Engineer: The target is the endolytic transglycosylase MltG from Spirochaetota: MVDTFFEKAGESFKTLSPEKQKEVMILASIIEKEGKKDSERPIIASVFTNRLAKKILLESCATVIYAFEKKGIQKKRLLYRDLKIKSPFNTYLYPGLPPSPISSFGTVSLHAAMNPAETDYLYFVYKGNGEHIFTKTLKEHMAAYRQYILYQTQRK

The starting binder is a nanobody, numbered sequentially: QVQLQESGGGLVQAGGSLRLSCAASGNLSRFYSVGWYRQAPGKERELVASIIISGITFYADSVKGRFTISRDNAKNTVYLQMNSLKPEDTAVYYCAASEGVGEPFSLSNPDAVDYWGQGTQVTVSS

Here is the predicted structure of the unmutated complex.
Amino acid sequence: MVDTFFEKAGESFKTLSPEKQKEVMILASIIEKEGKKDSERPIIASVFTNRLAKKILLESCATVIYAFEKKGIQKKRLLYRDLKIKSPFNTYLYPGLPPSPISSFGTVSLHAAMNPAETDYLYFVYKGNGEHIFTKTLKEHMAAYRQYILYQTQRK
Amino acid sequence: QVQLQESGGGLVQAGGSLRLSCAASGNLSRFYSVGWYRQAPGKERELVASIIISGITFYADSVKGRFTISRDNAKNTVYLQMNSLKPEDTAVYYCAASEGVGEPFSLSNPDAVDYWGQGTQVTVSS
């Protein structure tokens, strides 16, 4: 069952144009770095595809970290000033996908990039346990952010 | 090196108001998160309010609806407007700032605070 599912995703990938293959690989690499749990990867993909469709910046920290890695700098902690790095990979500065994949990726991330969940989500925020809260408005995102802050204060 | 200096503390009667200010010696816009902690005698420091660069705010349940945080990047100043003050708000109030982005490095984690102010005393009499 699982092997057949991923085999069909690989075959579907091969039927895409070279340009579409590149776009899917780039998106899969971002989904790989942004998600912790495989079950969330299609939903994370929907956030990025929705942002691309609305011409909203992706704002992926993983792409900024990669921009530093290409310059030989490993960022363990991302500072606010780092979001201004001049790089075509910086999705805080430039709309659309970065120019190439930012990591290797597994078949679940590839499948999620090819088959995003059908949602209207535009935001996600970490809530602990490898999971996220997904929202469609800034107001909802602010509420989810407050929930995460409360979770952090209770852990300590 | 950035220094944070609080002002506006003092003695006030219950039900009164105070406005705390935190002046940053450097460019405030470098900080992803700024906010206020407080520490009452014999208690641990607790986060009171925070604001990130996008304008998203957090308030402790004990102050929600009574306190308002704001930041003025042009004046390099963070404000805490404290209304309807209660004796249990009596504490030393500390300005805090963090350069780290992302949830683990925000003011919700005091180990992620990069700069602390020296504190200003707020005393609310009954």
């Amino acid at each position: 069952m699982v092997d057949t599912f991923f085999e069909k995703a690989g075959e579907s990938f091969k039927t895409l144009s070279p340009e579409k293959q590149k776009e899917v690989m780039i998106l899969a690499s971002i989904i790989e770095k942004e998600g912790k749990k495989d079950s969330e990867r299609p939903i994370i993909a929907s956030v990025f595809t929705n942002r691309l469709a609305k011409k909203i910046l992706l704002e992926s920290c993983a792409t900024v970290i990669y921009a530093f890695e290409k310059k030989g700098i490993q960022k363990k902690r991302l500072l606010y000033r780092d979001l201004k790095i001049k790089s075509p990979f910086n999705t805080y500065l430039y709309p659309g996908l970065p120019p190439s994949p930012i990591s290797s990726f597994g078949t679940v991330s590839l499948h999620a990039a090819m088959n995003p969940a059908e949602t209207d989500y535009l935001y996600f925020v970490y809530k602990g346990n490898g999971e996220h809260i997904f929202t469609k408005t800034l107001k909802e995102h602010m509420a989810a952010y407050r929930q995460y802050i409360l979770y952090q204060t209770q852990r300590k | 090196q950035v220094q944070l200096q609080e002002s506006g503390g003092g003695l006030v009667q219950a039900g009164g108001s105070l406005r705390l200010s935190c002046a940053a010696s450097g460019n405030l816009s470098r900080f992803y998160s700024v906010g206020w902690y407080r520490q009452a005698p014999g208690k641990e420091r607790e986060l009171v309010a925070s604001i990130i660069i996008s304008g998203i705010t957090f308030y402790a349940d004990s102050v929600k609806g009574r306190f308002t945080i704001s930041r003025d990047n042009a004046k390099n100043t963070v404000y805490l407007q404290m209304n309807s003050l209660k004796p249990e708000d009596t504490a030393v109030y500390y300005c805090a700032a963090s350069e780290g982005v992302g949830e683990p490095f925000s003011l919700s984690n005091p180990d992620a605070v990069d700069y602390w102010g020296q504190g200003t005393q707020v005393t609310v009499s009954s």

Where does it sit?

Analyst: On the target's Arg77 to Leu83 stretch and the helix around Tyr145 and Ile149. All structures and outcomes here are computed, not measured.

Engineer: What do Pro104Tyr and Asp114Asn do in the binder's CDR3?

Analyst: Pro104 grazes target Tyr148 and Gln152; Asp114 forms a salt bridge with target Arg77. Predicted affinity falls sharply, with no reliable pose. Losing the charge or proline's rigidity could explain it.

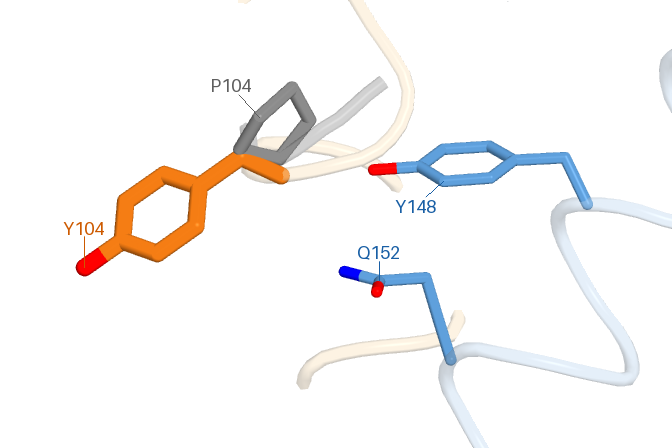
Pro104Tyr beside Tyr148 and Gln152, with the old side chain gray, the new orange and target residues blue. Here and below, any dashes link polar atoms that lie close in one sampled model; a bond that most other predictions lack is treated as absent in the text.

Engineer: Thr57Pro with Glu99Arg?

Analyst: Thr57 in CDR2 brushes target Arg146. Glu99 in CDR3 rests on target Leu79, bonds backbone to backbone with Tyr80 and pairs with Arg81. The variant is much less likely to bind, by the model. Its placement is uncertain; reversing the charge probably repels Arg81, and proline may distort the strand.

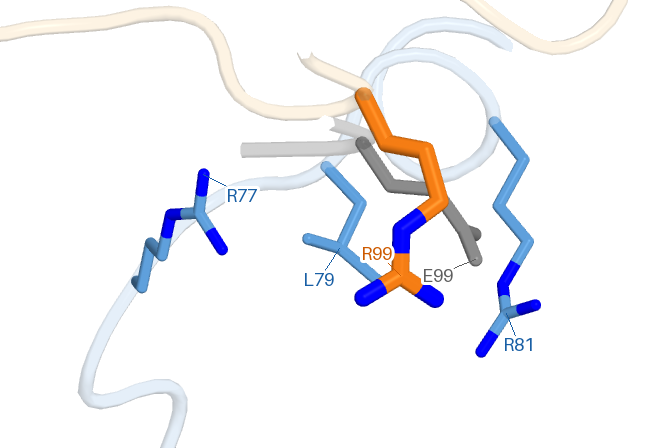
Glu99Arg near target Arg77, Leu79 and Arg81.

Engineer: Ile52Thr and Phe58Asn, in CDR2?

Analyst: Ile52 lies against target Tyr145, Phe58 against Ile149. This is a far poorer predicted binder, with no dependable pose. Smaller polar groups presumably cover that hydrophobic helix face badly.

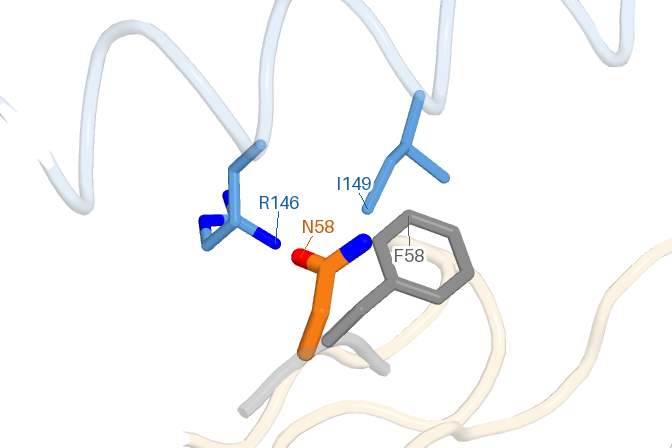
Phe58Asn near target Arg146 and Ile149.

Engineer: Val101Phe and Ser108Lys?

Analyst: In CDR3, Val101 nestles among target Leu78, Leu79, Tyr80 and Leu83, with a backbone hydrogen bond to Leu78. Ser108 touches target Ile149. The variant outperforms in silico and becomes the running best. Phe101 keeps those contacts and adds Cys61 and Tyr92, plausibly filling the pocket better. Lys108 has no stable partner, while binder Glu103 gains a salt bridge to target Arg77. Neither edit is tested alone.

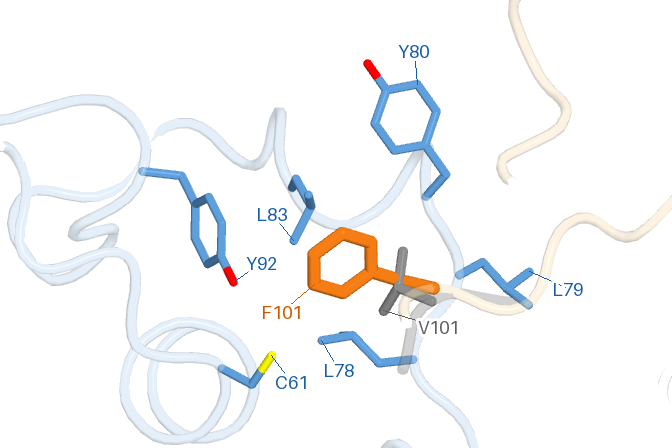
Val101Phe among target Cys61, Leu78, Leu79, Tyr80, Leu83 and Tyr92.

Engineer: Ser98Asp with Lys108Thr?

Analyst: Ser98 in CDR3 hydrogen-bonds to target Arg77; Lys108 has no lasting contact. Predicted affinity falls. Asp98 pairs with Arg77 and Thr108 meets target Gln152 and Thr153, but binder Glu103 loses Arg77 and Leu107 loses its backbone bond to Thr153. The new contacts apparently fail to compensate.

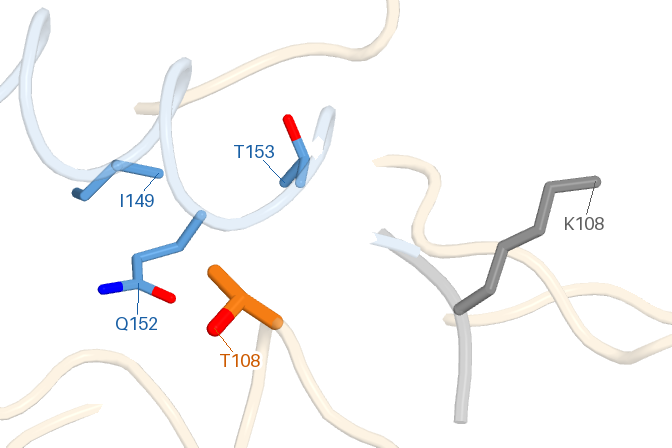
Lys108Thr beside target Ile149, Gln152 and Thr153.

Engineer: Tyr32Glu, Ile56Leu, Phe101Leu and Phe105Thr?

Analyst: Tyr32 in CDR1 leans on target Tyr80, and Ile56 in CDR2 on Met142 and Tyr145. Phe101 occupies its pocket; Phe105 skims target Ile149. The set is predicted to diminish binding greatly, leaving no trustworthy pose. Removing three aromatic rings may cost too much packing.

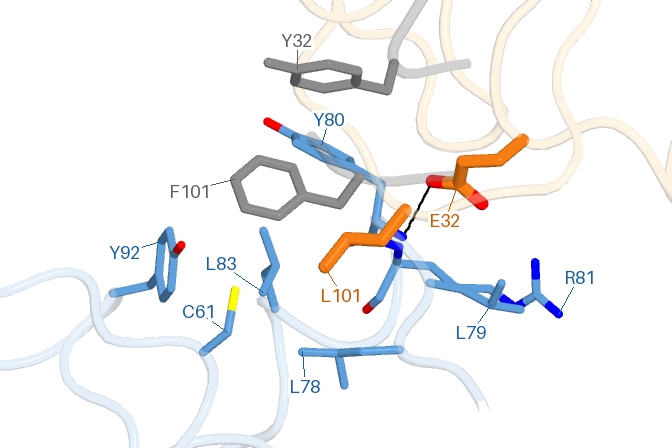
Phe101Leu and Tyr32Glu around target Leu78, Tyr80 and Leu83.

Engineer: Ile52Thr with Lys108Thr?

Analyst: Ile52 contacts target Tyr145, while Lys108 is unengaged. The variant underperforms in silico. Thr52 lets go of Tyr145; Thr108 reaches target Ile149, Gln152 and Thr153. Binder Glu103 again loses Arg77, suggesting that position 108 influences how CDR3 sits.

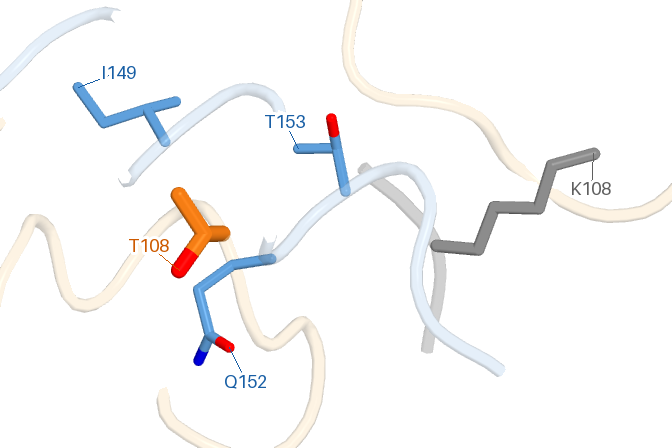
Lys108Thr near target Ile149, Gln152 and Thr153.

Engineer: Ser29Glu, Ile56Leu, Ser98Glu and Glu103Ser?

Analyst: Ser29 in CDR1 grazes target Tyr80, Ile56 covers Met142 and Tyr145, and Ser98 and Glu103 both hold Arg77. Predicted affinity falls steeply, and the pose is unresolved. Disturbing two partners of Arg77 is one possible cause.

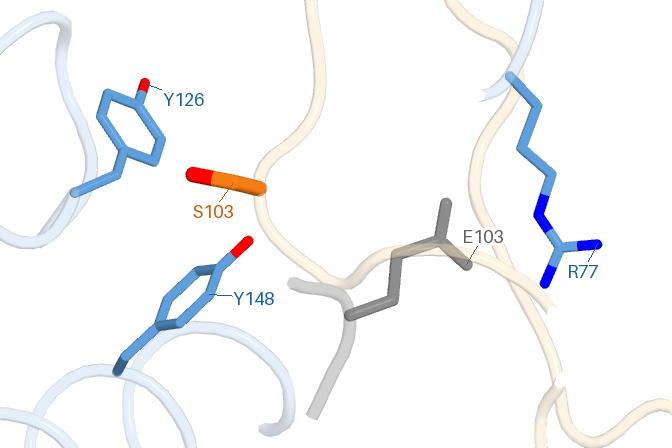
Glu103Ser near target Arg77, Tyr126 and Tyr148.

Engineer: Phe31Leu with Ser98Asp?

Analyst: Phe31 in CDR1 has no consistent target contact; Ser98 bonds to target Arg77. This is a much poorer predicted binder. Leu31 stays unengaged. Asp98 again pairs with Arg77 as the Glu103 bridge and Leu107 backbone bond disappear, so the two acids may compete. Contacts alone don't explain so large a drop.

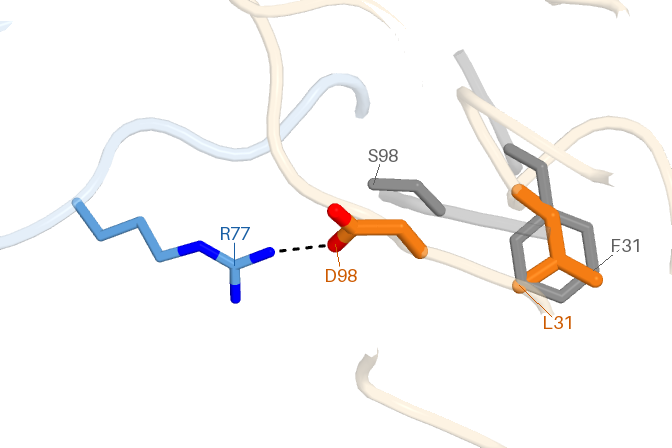
Ser98Asp and Phe31Leu, with target Arg77.

Engineer: Tyr59Arg and Phe101Ser?

Analyst: Tyr59 in CDR2 brushes target Arg146, and Phe101 fills the pocket by Leu78. The variant is far less likely to bind, by the model, and has no convincing pose. Serine would leave the pocket largely empty, and Arg59 may repel Arg146.

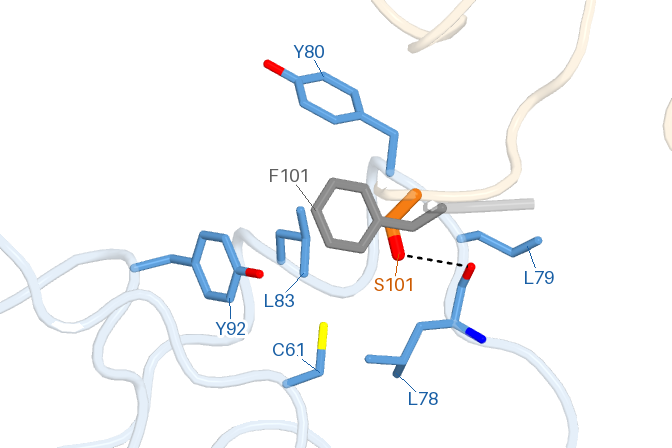
Phe101Ser amid target Cys61, Leu78, Tyr80 and Leu83.

Engineer: Ser54Asp with Leu107Glu?

Analyst: Ser54 in CDR2 has no regular partner; Leu107 in CDR3 touches target Thr153 and bonds to it through its backbone. The pair is predicted to boost binding, giving a new running best. Asp54 meets target Tyr145, and Glu107 bonds backbone to backbone with Thr153. Binder Ile52 and Ile56 gain Ile149 as Phe58 shifts to Thr153. Better helix coverage may be the reason, although Phe101 loses target Tyr92.

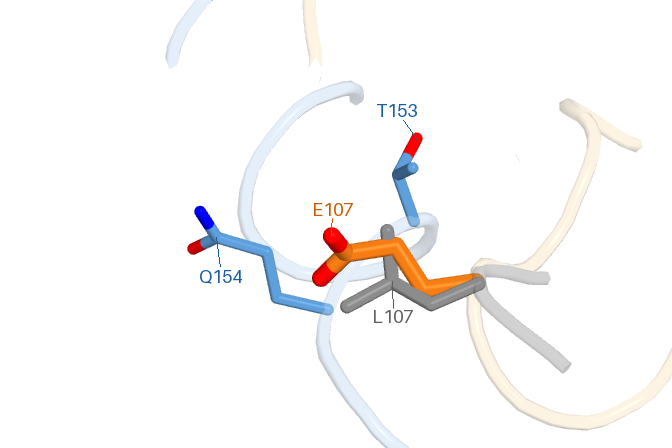
Leu107Glu beside target Thr153 and Gln154.

Engineer: Ile52Thr with Glu103Asn?

Analyst: Ile52 now spans target Tyr145 and Ile149; Glu103 pairs with Arg77. The variant underperforms in silico. Thr52 keeps only Tyr145, neutral Asn103 merely grazes target Tyr148 and Gln152, and binder Tyr32 loses a hydrogen bond to Tyr145. Lost packing and charge pairing could both contribute.

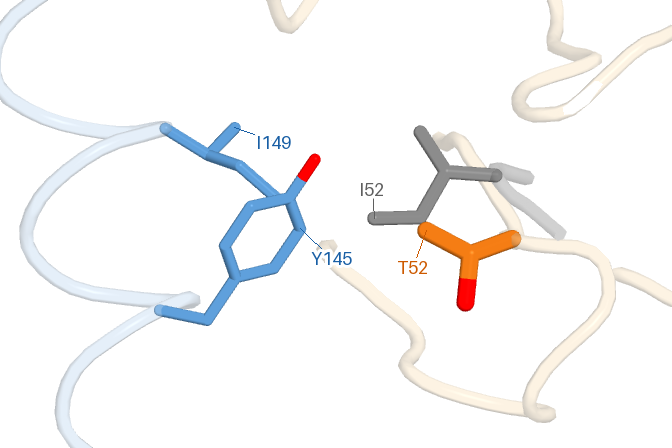
Ile52Thr beside target Tyr145 and Ile149.

Engineer: Tyr32Ile, Gly100Tyr, Pro104Lys and Phe105Leu?

Analyst: Tyr32 engages target Tyr80 and Tyr145, and Gly100 in CDR3 skirts Arg77 to Leu79. Pro104 rests on target Ile149 and Gln152; Phe105's backbone bonds to Thr153. Predicted affinity falls heavily, with no settled pose. Replacing both glycine and proline may reshape CDR3.

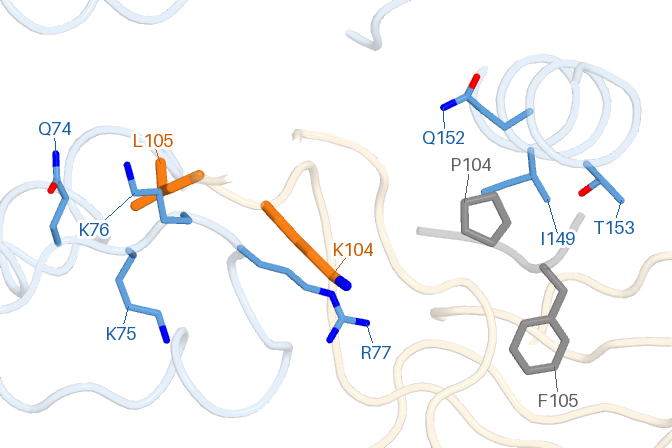
Pro104Lys and Phe105Leu near target Arg77, Ile149, Gln152 and Thr153.

Engineer: Tyr32Val, Asp54Thr, Gly100Asp and Asp114Gly?

Analyst: Tyr32 links target Tyr80 and Tyr145, Asp54 touches Tyr145, Gly100 lies near Leu78, and Asp114 pairs with Arg77. Together they are predicted to diminish binding severely. No pose is credible; the missing ring, the lost salt bridge or crowding at 100 could each matter.

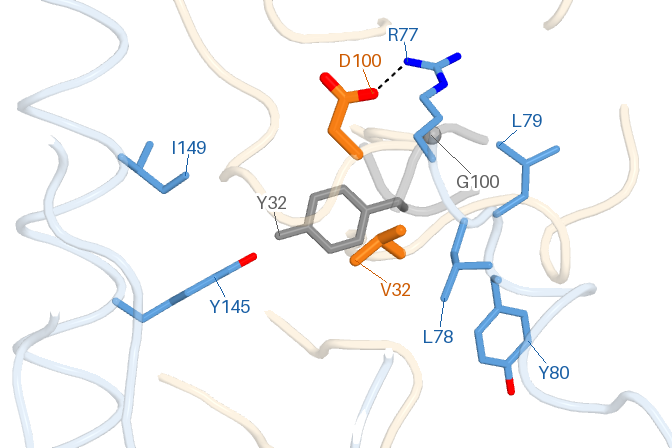
Tyr32Val and Gly100Asp near target Arg77, Leu78, Tyr80 and Tyr145.

Engineer: Arg30Lys, Asp54Glu, Gly102Ala and Ala112Asn?

Analyst: Arg30 in CDR1 sits near the like charge of target Arg81, and Asp54 on Tyr145. In CDR3, Gly102 brushes target Tyr148 and Ala112 brushes Arg77. This is a better predicted binder and becomes the running best. The longer Glu54 also reaches target Met142, which may help, though no edit is isolated. Lys30 still faces Arg81, and Ala102 and Asn112 remain marginal contacts.

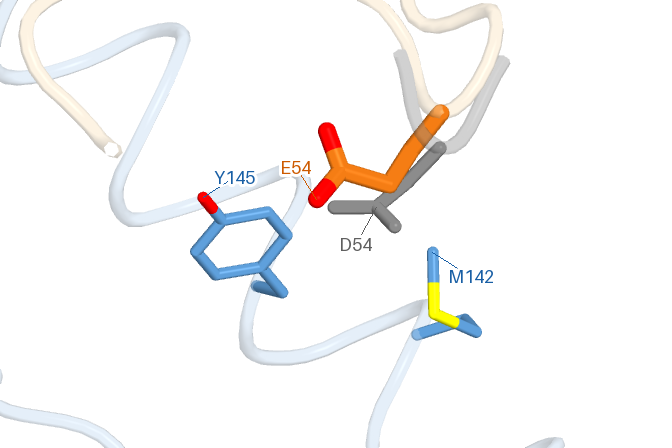
Asp54Glu beside target Met142 and Tyr145.

Engineer: Ser98His with Gly100His?

Analyst: Ser98 bonds to target Arg77, with Gly100 skimming Arg77 to Leu79. The variant is much less likely to bind, by the model, and cannot be placed reliably. Two rings probably crowd this spot.

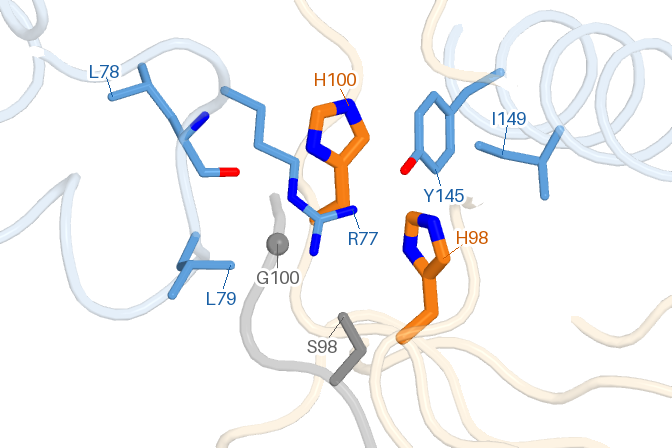
Gly100His and Ser98His near target Arg77, Leu78 and Leu79.

Engineer: Which design is best overall?

Analyst: The one carrying Arg30Lys, Ser54Glu, Val101Phe, Gly102Ala, Leu107Glu, Ser108Lys and Ala112Asn. It far outperforms the start in silico, with a confidently predicted interface: QVQLQESGGGLVQAGGSLRLSCAASGNLSKFYSVGWYRQAPGKERELVASIIIEGITFYADSVKGRFTISRDNAKNTVYLQMNSLKPEDTAVYYCAASEGFAEPFSEKNPDNVDYWGQGTQVTVSS

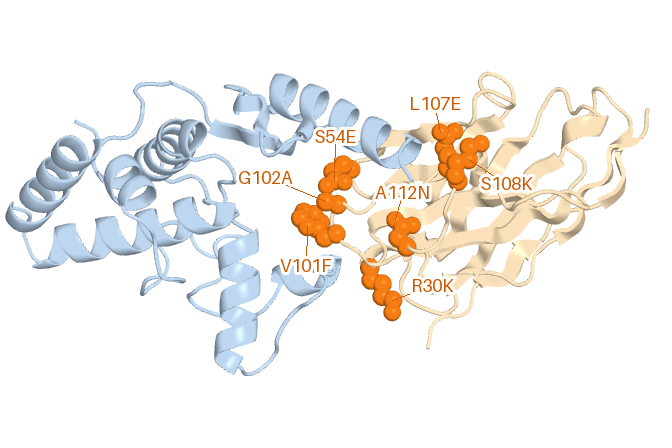
The final complex, target pale blue and binder pale orange, with side chains differing from the start as orange spheres.

Engineer: What does this target want from a binder?

Analyst: The predictions favor an aromatic ring at binder 101, in the target's Leu78, Tyr80 and Leu83 pocket, and Tyr32 linking target Tyr80 and Tyr145. They favor hydrophobic Ile52, Ile56 and Phe58 along the target helix, with Glu54 reaching Met142. Target Arg81 suits an acid at binder 99; Arg77 suits acids at 103 and 114 plus a small serine at 98. Binder 105 and 107 hold target Thr153 through their backbones.

The predictions also favor keeping binder Gly100 and Pro104, and avoiding threonine at 52 or 108, acids or bulk at 98, smaller residues at 101 and positive charge at 99. Every edit comes with others, so each preference is an inference.